Side-chain replacements in a minibinder against a Sodalis ankyrin repeat protein

The target is an ankyrin repeat domain-containing protein from Sodalis, possibly a single domain of it. Its binding site runs from nonpolar loop residues at one end to a cluster of charged and polar side chains at the other.

Target sequence: MTIQILLNHNDIDINRGDQLGFTPLMRAAQGNHHAAIAELLTHPAIAINLRNISGMSALSLAVERGHTEAVQQLLSVAGVTIQQRDNAGRTPLTLAQHGRHPRIAALLERYAADAAVPR

Starting design, a three-helix minibinder of 85 residues: SEVSEEEELEERLREEAAKLLATVEKLLWYIEEKGRGNPEIMREARKVREELDEVLEVPEDFEEIVRKLKKMRKTLKRLVAKIEQ

The two are predicted to dock like this:
């Protein structure tokens, strides 16, 4: 494989979703792949708040699956949105409550309280 | 052109899949809240949620996605009817 071919493959948009709108970050969050999440979050062009075909972000997917570690990683990123409704009208907090994820619900509530304080 | 028509058909199927997904999620939400006292209903709902996860994990063409979502919707509507009896 030539260096030019490698450079062309490196033009792949890190935020490109599959046909269902799942980005690499969404898949990593859904699977609780914390090392993959950490690597993706090092890219300055990462779009943390994109939504898939269901209107779910990476955060929503991690919350739905009960992945506390992935949720903590995503909440550490400036600009992450926690009030966004998916296409079924669900927010990350309602997903955590419905799924019986009290630790995640507490994390989301703590994040919301801290976001009310000026940065 | 044929490319433009194929892209338009795929977008319509994608939009239909998105609407079906929202419906399936709303029905699952209702059943998981209102069927909580019935273990058989909850077991069936969990199976449908697992099927939904598989559909969303393995990319298929939108015709197949729509077909599976319509089957799930039919199952979930039957469960809602059981809850409401």
């Amino acid at each position: 494989m030539t260096i030019q071919i490698l450079l062309n493959h490196n033009d792949i948009d890190i935020n490109r979703g599959d046909q269902l709108g799942f980005t690499p970050l969404m898949r990593a969050a859904q699977g609780n792949h914390h090392a993959a999440i950490a690597e993706l979050l090092t890219h300055p062009a990462i779009a943390i708040n994109l939504r898939n075909i269901s209107g779910m972000s990476a955060l929503s997917l991690a919350v739905e699956r009960g992945h506390t570690e992935a949720v903590q990683q995503l909440l550490s990123v400036a600009g992450v949105t926690i009030q966004q409704r998916d296409n079924a009208g669900r927010t990350p907090l309602t997903l955590a409550q419905h799924g019986r994820h009290p630790r995640i619900a507490a994390l989301l509530e703590r994040y919301a309280a801290d976001a009310a304080v000026p940065r | 052109s044929e490319v433009s028509e194929e892209e338009e058909l795929e977008e319509r199927l994608r939009e239909e899949a998105a609407k079906l997904l929202a419906t399936v999620e709303k029905l699952l939400w209702y059943i998981e809240e209102k069927g909580r006292g019935n273990p058989e209903i909850m077991r069936e709902a969990r199976k449908v949620r697992e099927e939904l996860d598989e559909v969303l994990e393995v990319p298929e063409d939108f015709e197949e996605i729509v077909r599976k979502l319509k089957k799930m919707r039919k199952t979930l509507k039957r469960l809602v009817a059981k809850i409401e009896q």

All structures and binding effects described here are computed, not measured.

At the start, the binder's first helix runs past target I53, N87, A88, R90, T94 and H98. Its second helix pairs R49 and D53 with target E64 and R65 and sets L56 against target F22, while F62 of the third helix rests on target Q19 and L20. Each variant is built on and compared with the template, the best design up to that point.

With E25R, K26G and L56M in place, predicted binding falls. Binder E25, in the first helix, forms a salt bridge with target R90. Arginine pairs with target E64 and D86 instead and leans on the target's M56, but puts a positive charge beside R90. Glycine gives up the contact of binder K26 with target A88, while the new methionine adds one with target L20. The losses around R90 and A88 may outweigh the gains, and the starting design remains the template.

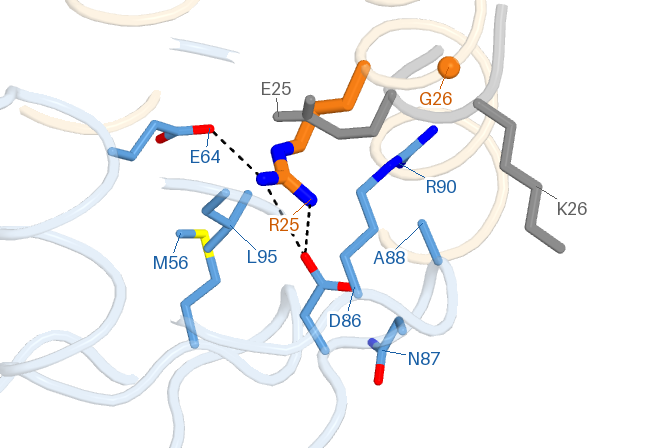
E25R and K26G near target E64, D86, A88 and R90, with old side chains in gray, new ones in orange and target residues in blue. Only one of the repeated predictions is pictured each time, with dashes for its possible hydrogen bonds; the text follows the consensus of the predictions, so the two can differ.

The replacements under evaluation are L21I, W29F and E60M, and the result is predicted to bind more tightly than the template. Binder I21 still lies against target I53, and M60, in a loop, keeps the backbone hydrogen bond to target Q19. Binder F29 retains tryptophan's contacts with target R90 and H98 but loses T94, so a smaller ring appears sufficient. The contacts do not explain the gain or assign it to one replacement. All three are carried forward.

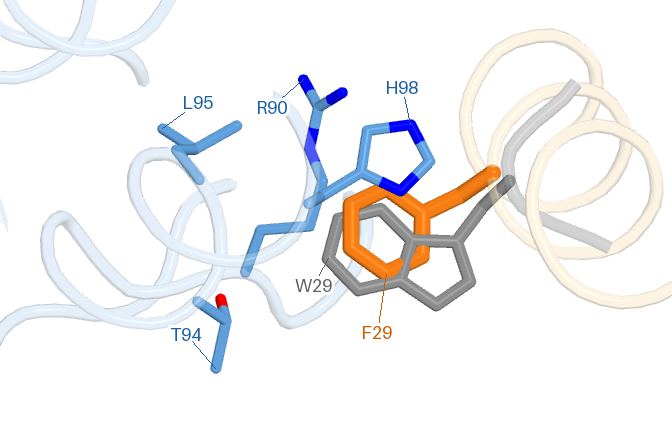
W29F beside target R90, T94, L95 and H98.

After R14H, R36M and E57Q, the modelled interface is much less stable. Histidine keeps binder R14's contact with target I53 but loses its hydrogen bond to the backbone of target Q19. Neutral glutamine removes the salt bridge from binder E57 to target R65, and binder L56 slips off target F22. Methionine in the binder loop takes a positive charge away from target R100, but any relief seems too small to compensate. The template is unchanged.

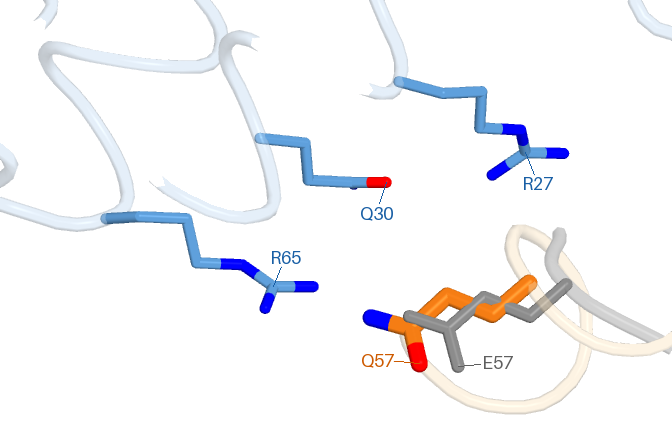
E57Q beside target R27, Q30 and R65.

Variant A18K, assessed against the target, shows a predicted gain in affinity. Both alanine and lysine at this first-helix position touch target I53, and binder I21 now also meets target S54. Lysine's long hydrocarbon stem may cover the isoleucine better than a methyl group does. The gain belongs to this single replacement, and K18 joins the template.

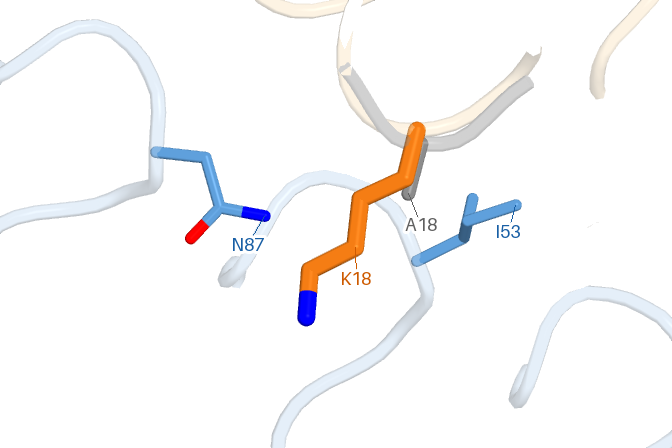
A18K beside target I53 and N87.

In the E25A, F29I and R49P variant, the predicted interaction is greatly weakened. No reliable bound arrangement emerges, so only the old contacts offer clues. Binder E25 and F29 both hold target R90, and binder R49 pairs with target E64. The new residues can form neither salt bridge, and proline probably distorts the second helix. None is kept.

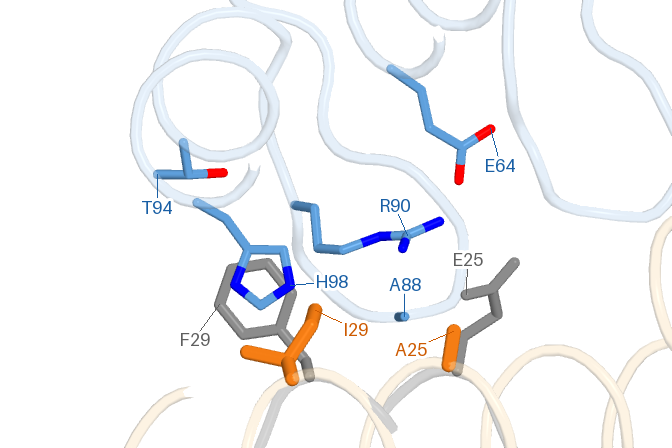
E25A and F29I laid onto the template's pose, near target E64, R90 and H98.

With E25M, F29N and E32P in place, computed binding falls sharply. Binder M25 finds target S54, D86 and A88 but cannot pair with the charge of R90. Binder N29 touches and hydrogen bonds to R90, yet leaves target H98. That histidine also loses its hydrogen bond from binder E32 and its packing with binder E33. A loosened hold on H98, the missing salt bridge and a proline within the first helix could all contribute, and the template stands.

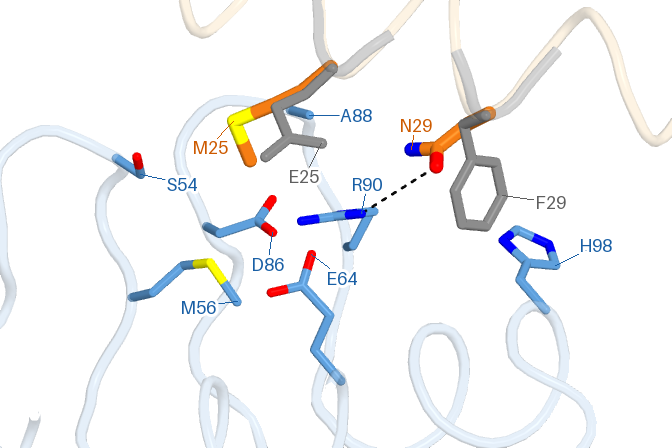
E25M and F29N among target S54, D86, A88, R90 and H98.

Next come R49P, L56T and F62H, and the resulting design is expected to bind far more loosely than the template. Its position on the target is uncertain. Proline again removes the partner of target E64 and threatens the second helix. Threonine and histidine also offer less nonpolar surface where binder L56 and F62 cover target F22 and L20. These possible causes cannot be separated, and all three replacements are dropped.

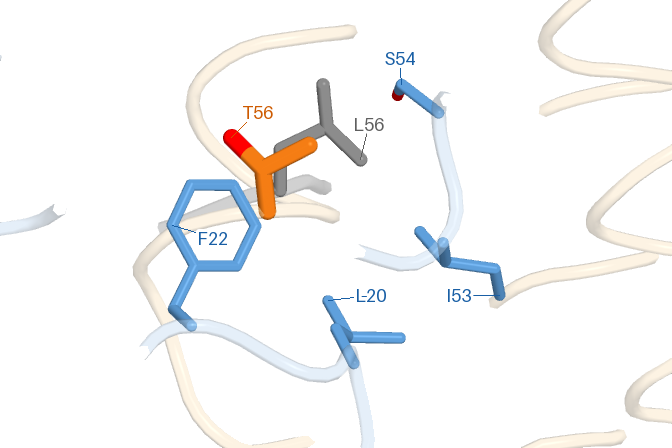
L56T laid onto the template's pose, near target L20, F22, I53 and S54.

The interface after R14I, E57R and I65V is predicted to be much less stable, with no dependable placement of the binder. In this template the three original residues only graze the target: R14 at Q19 and I53, E57 at R27, and I65 at Q19 and L20. Such light contacts explain little, although an arginine at binder position 57 might be repelled by target R27 and R65. The template is retained.

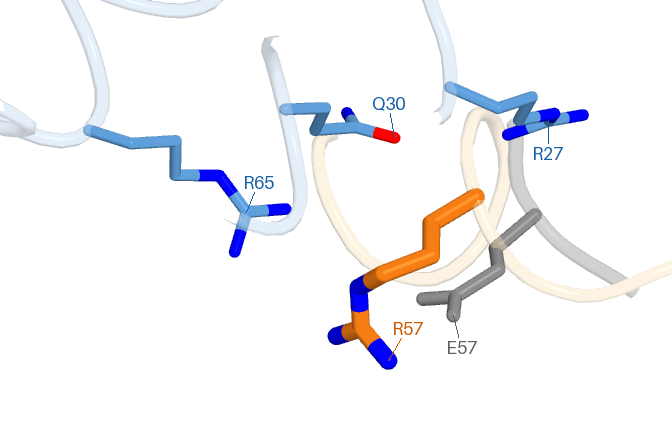
E57R with target R27, Q30 and R65.

Variant A17G, E57D and F62M shows a large loss in computed affinity. Binder D57 gains a salt bridge with target R27, and position 17 only brushes target I53 before and after. Binder M62 keeps target Q19 but loses the ring's contact with L20. That missing nonpolar cover is a plausible cause, as is glycine's tendency to loosen a helix. The variant is set aside.

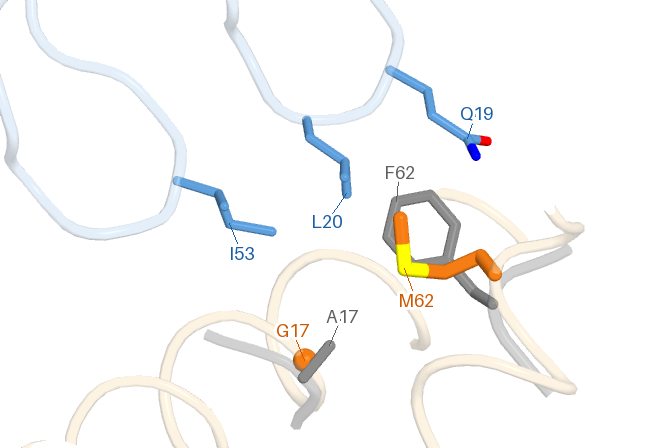
F62M and A17G near target Q19, L20 and I53.

In the E25D, L56Y and F62W variant, the modelled interaction is strengthened. The shorter binder D25 keeps its salt bridge with target R90 and no longer sits close to the negative charge of target E64. Binder Y56 preserves both the contact with target F22 and the backbone hydrogen bond to target R27. Binder W62 covers target Q19 and L20, extends to I53 and adds a hydrogen bond to Q19, which a phenylalanine side chain cannot make. Less repulsion and broader cover may both help. All three enter the template.

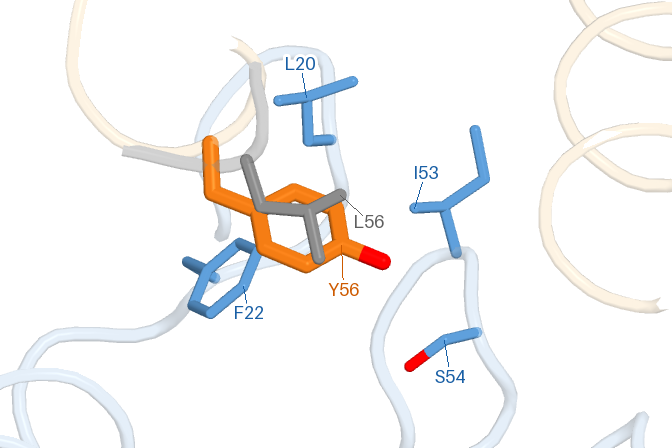
L56Y among target L20, F22, I53 and S54.

With E11A, E33D and E57D in place, predicted binding stays about level. Binder position 11 has no lasting contact with the target in either form. The shorter D33 loses glutamate's hydrogen bond and most of its contact with target H98, while binder position 57 switches its salt bridge from target R65 to R27. The bond from E33 therefore looks dispensable, unless another replacement offsets its loss. The template stays as it is.

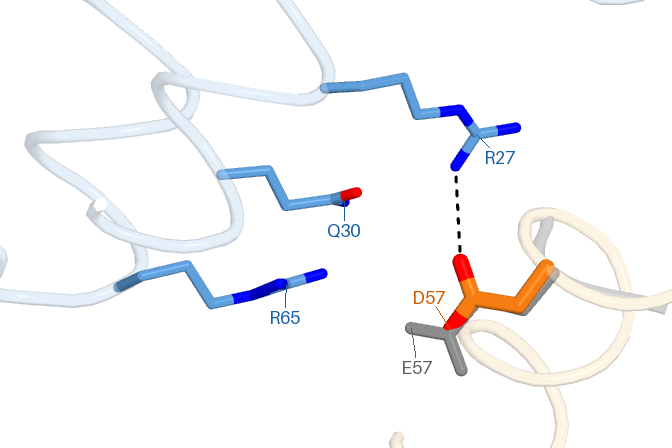
E57D beside target R27, Q30 and R65.

The combination of R36S, R49Y and D53N gives a design predicted to bind far more loosely than the template, and its bound position cannot be established. Serine removes a like charge near target R100, but the other replacements neutralize binder R49 and D53, the partners of target E64 and R65. Losing these adjacent salt bridges together is the likeliest explanation. Nothing is carried forward.

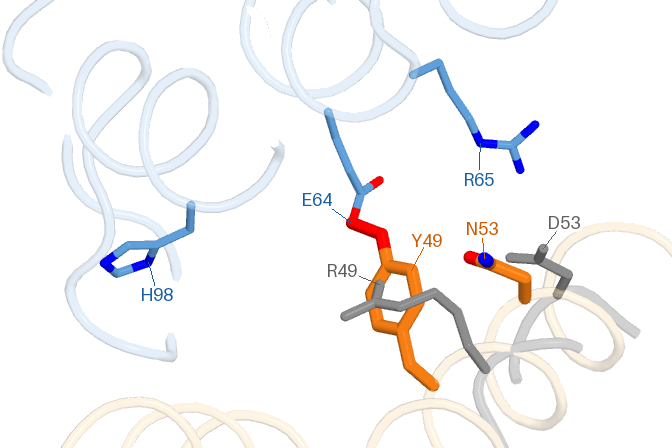
R49Y and D53N with target E64, R65 and H98.

After S4T, E57D and K77R, the modelled interface is about as stable as before. Binder positions 4 and 77, in the first and third helices, make no persistent contact with the target. Binder D57 again pairs with target R27 in place of R65, suggesting that either arginine can serve an acid here. The template keeps its residues.

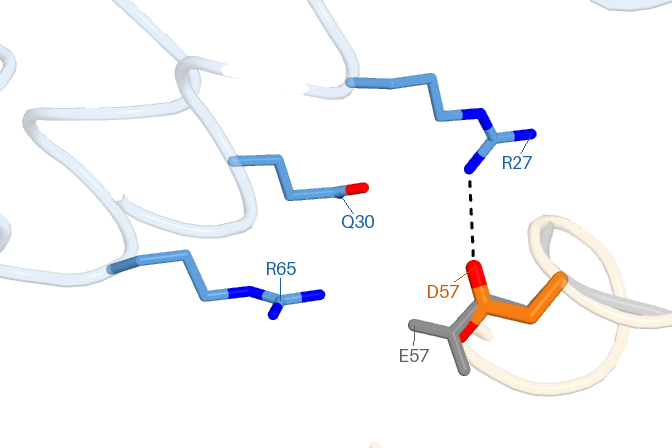
E57D and nearby target R27, Q30 and R65.

Variant E5P, K26R and E57D shows essentially no change in predicted affinity. Binder R26 rests on target A88 as lysine does, and D57 makes the same exchange of arginine partners. Proline is probably tolerated at binder position 5 because it lies near the start of the helix and does not engage the target. The variant is not adopted.

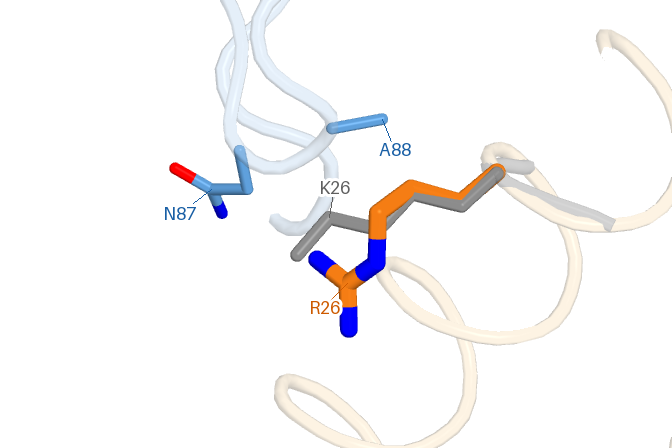
K26R beside target N87 and A88.

In the variant with K26R alone, the computed interaction is preserved. Arginine keeps the contact with target A88 and adds a hydrogen bond to the backbone of target N87. The extra bond brings no evident benefit, perhaps because it merely replaces bonds to water. The template keeps K26.

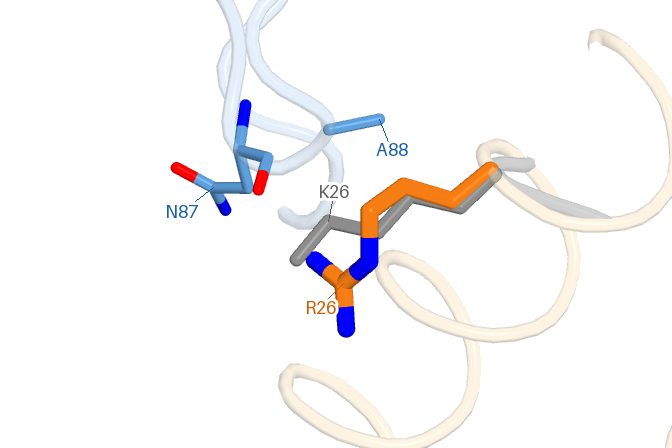
The single replacement K26R, with target N87 and A88.

With K26P, R49W and V55F in place, predicted binding falls steeply, and no trustworthy complex emerges. Proline interrupts the first helix where binder K26 meets target A88, and tryptophan cannot reproduce the salt bridge from binder R49 to target E64. Phenylalanine adds bulk where binder V55 only skims target L20. Any of these could be responsible, and the template is unchanged.

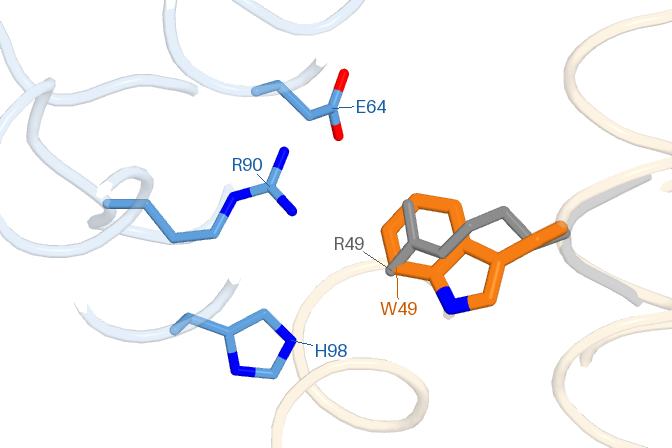
R49W laid onto the template's pose, near target E64, R90 and H98.

The replacements under evaluation are K18G, E32Y and Y56M, and the result is expected to bind far more loosely than the template. Binder G18 hardly reaches target I53, which fits the earlier benefit of a longer side chain there. Binder Y32 fails to engage target H98, and the hydrogen bonds from binder E33 to H98 and from binder W62 to target Q19 also disappear. Binder M56 keeps target F22 and adds L20, apparently without making up the difference. None is kept.

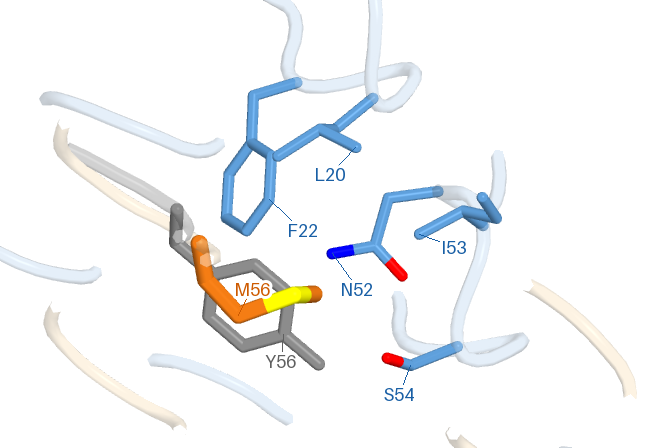
Y56M among target L20, F22, N52, I53 and S54.

The best design overall carries A18K, L21I, E25D, W29F, L56Y, E60M and F62W. It is predicted to bind far better than the starting design, and its interface is modelled with confidence.

Final sequence: SEVSEEEELEERLREEAKKLIATVDKLLFYIEEKGRGNPEIMREARKVREELDEVYEVPMDWEEIVRKLKKMRKTLKRLVAKIEQ

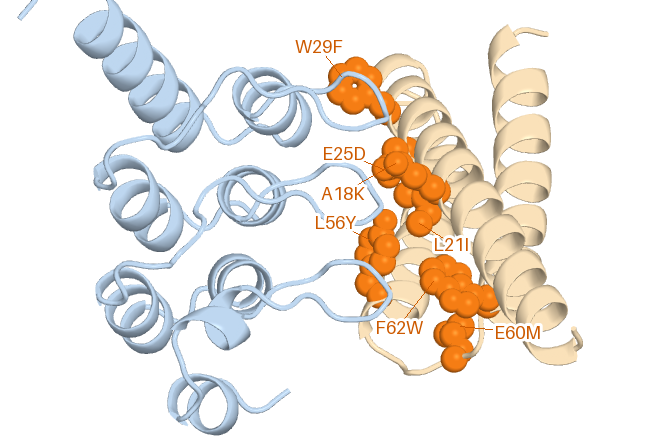
The whole final complex, with the target in pale blue, the binder in pale orange and side chains that differ from the start as orange spheres.

The predictions favor a binder that covers the target's nonpolar loop residues and complements the charges beside them. At the nonpolar end, that means a long side chain at binder position 18 and an aliphatic one at 21 against target I53, a bulky residue such as tyrosine at 56 against target F22, and a large aromatic at 62 across target Q19, L20 and I53. Of the adopted replacements, only A18K has its benefit shown in isolation.

At the polar end, they favor a short acid at binder position 25 for target R90, an aromatic ring at 29 against target R90 and H98, and a hydrogen-bonding partner for H98 such as E32. Binder R49 and D53 are worth keeping opposite target E64 and R65: every variant lacking R49 loses a reliable pose, though each carries other replacements too. There is latitude for lysine or arginine at binder position 26 and, in the final design, for either acid at 57. The predictions argue against removing or reversing these paired charges, shrinking the side chains at 18 and 62, and placing proline or glycine in the helical stretches that face the target.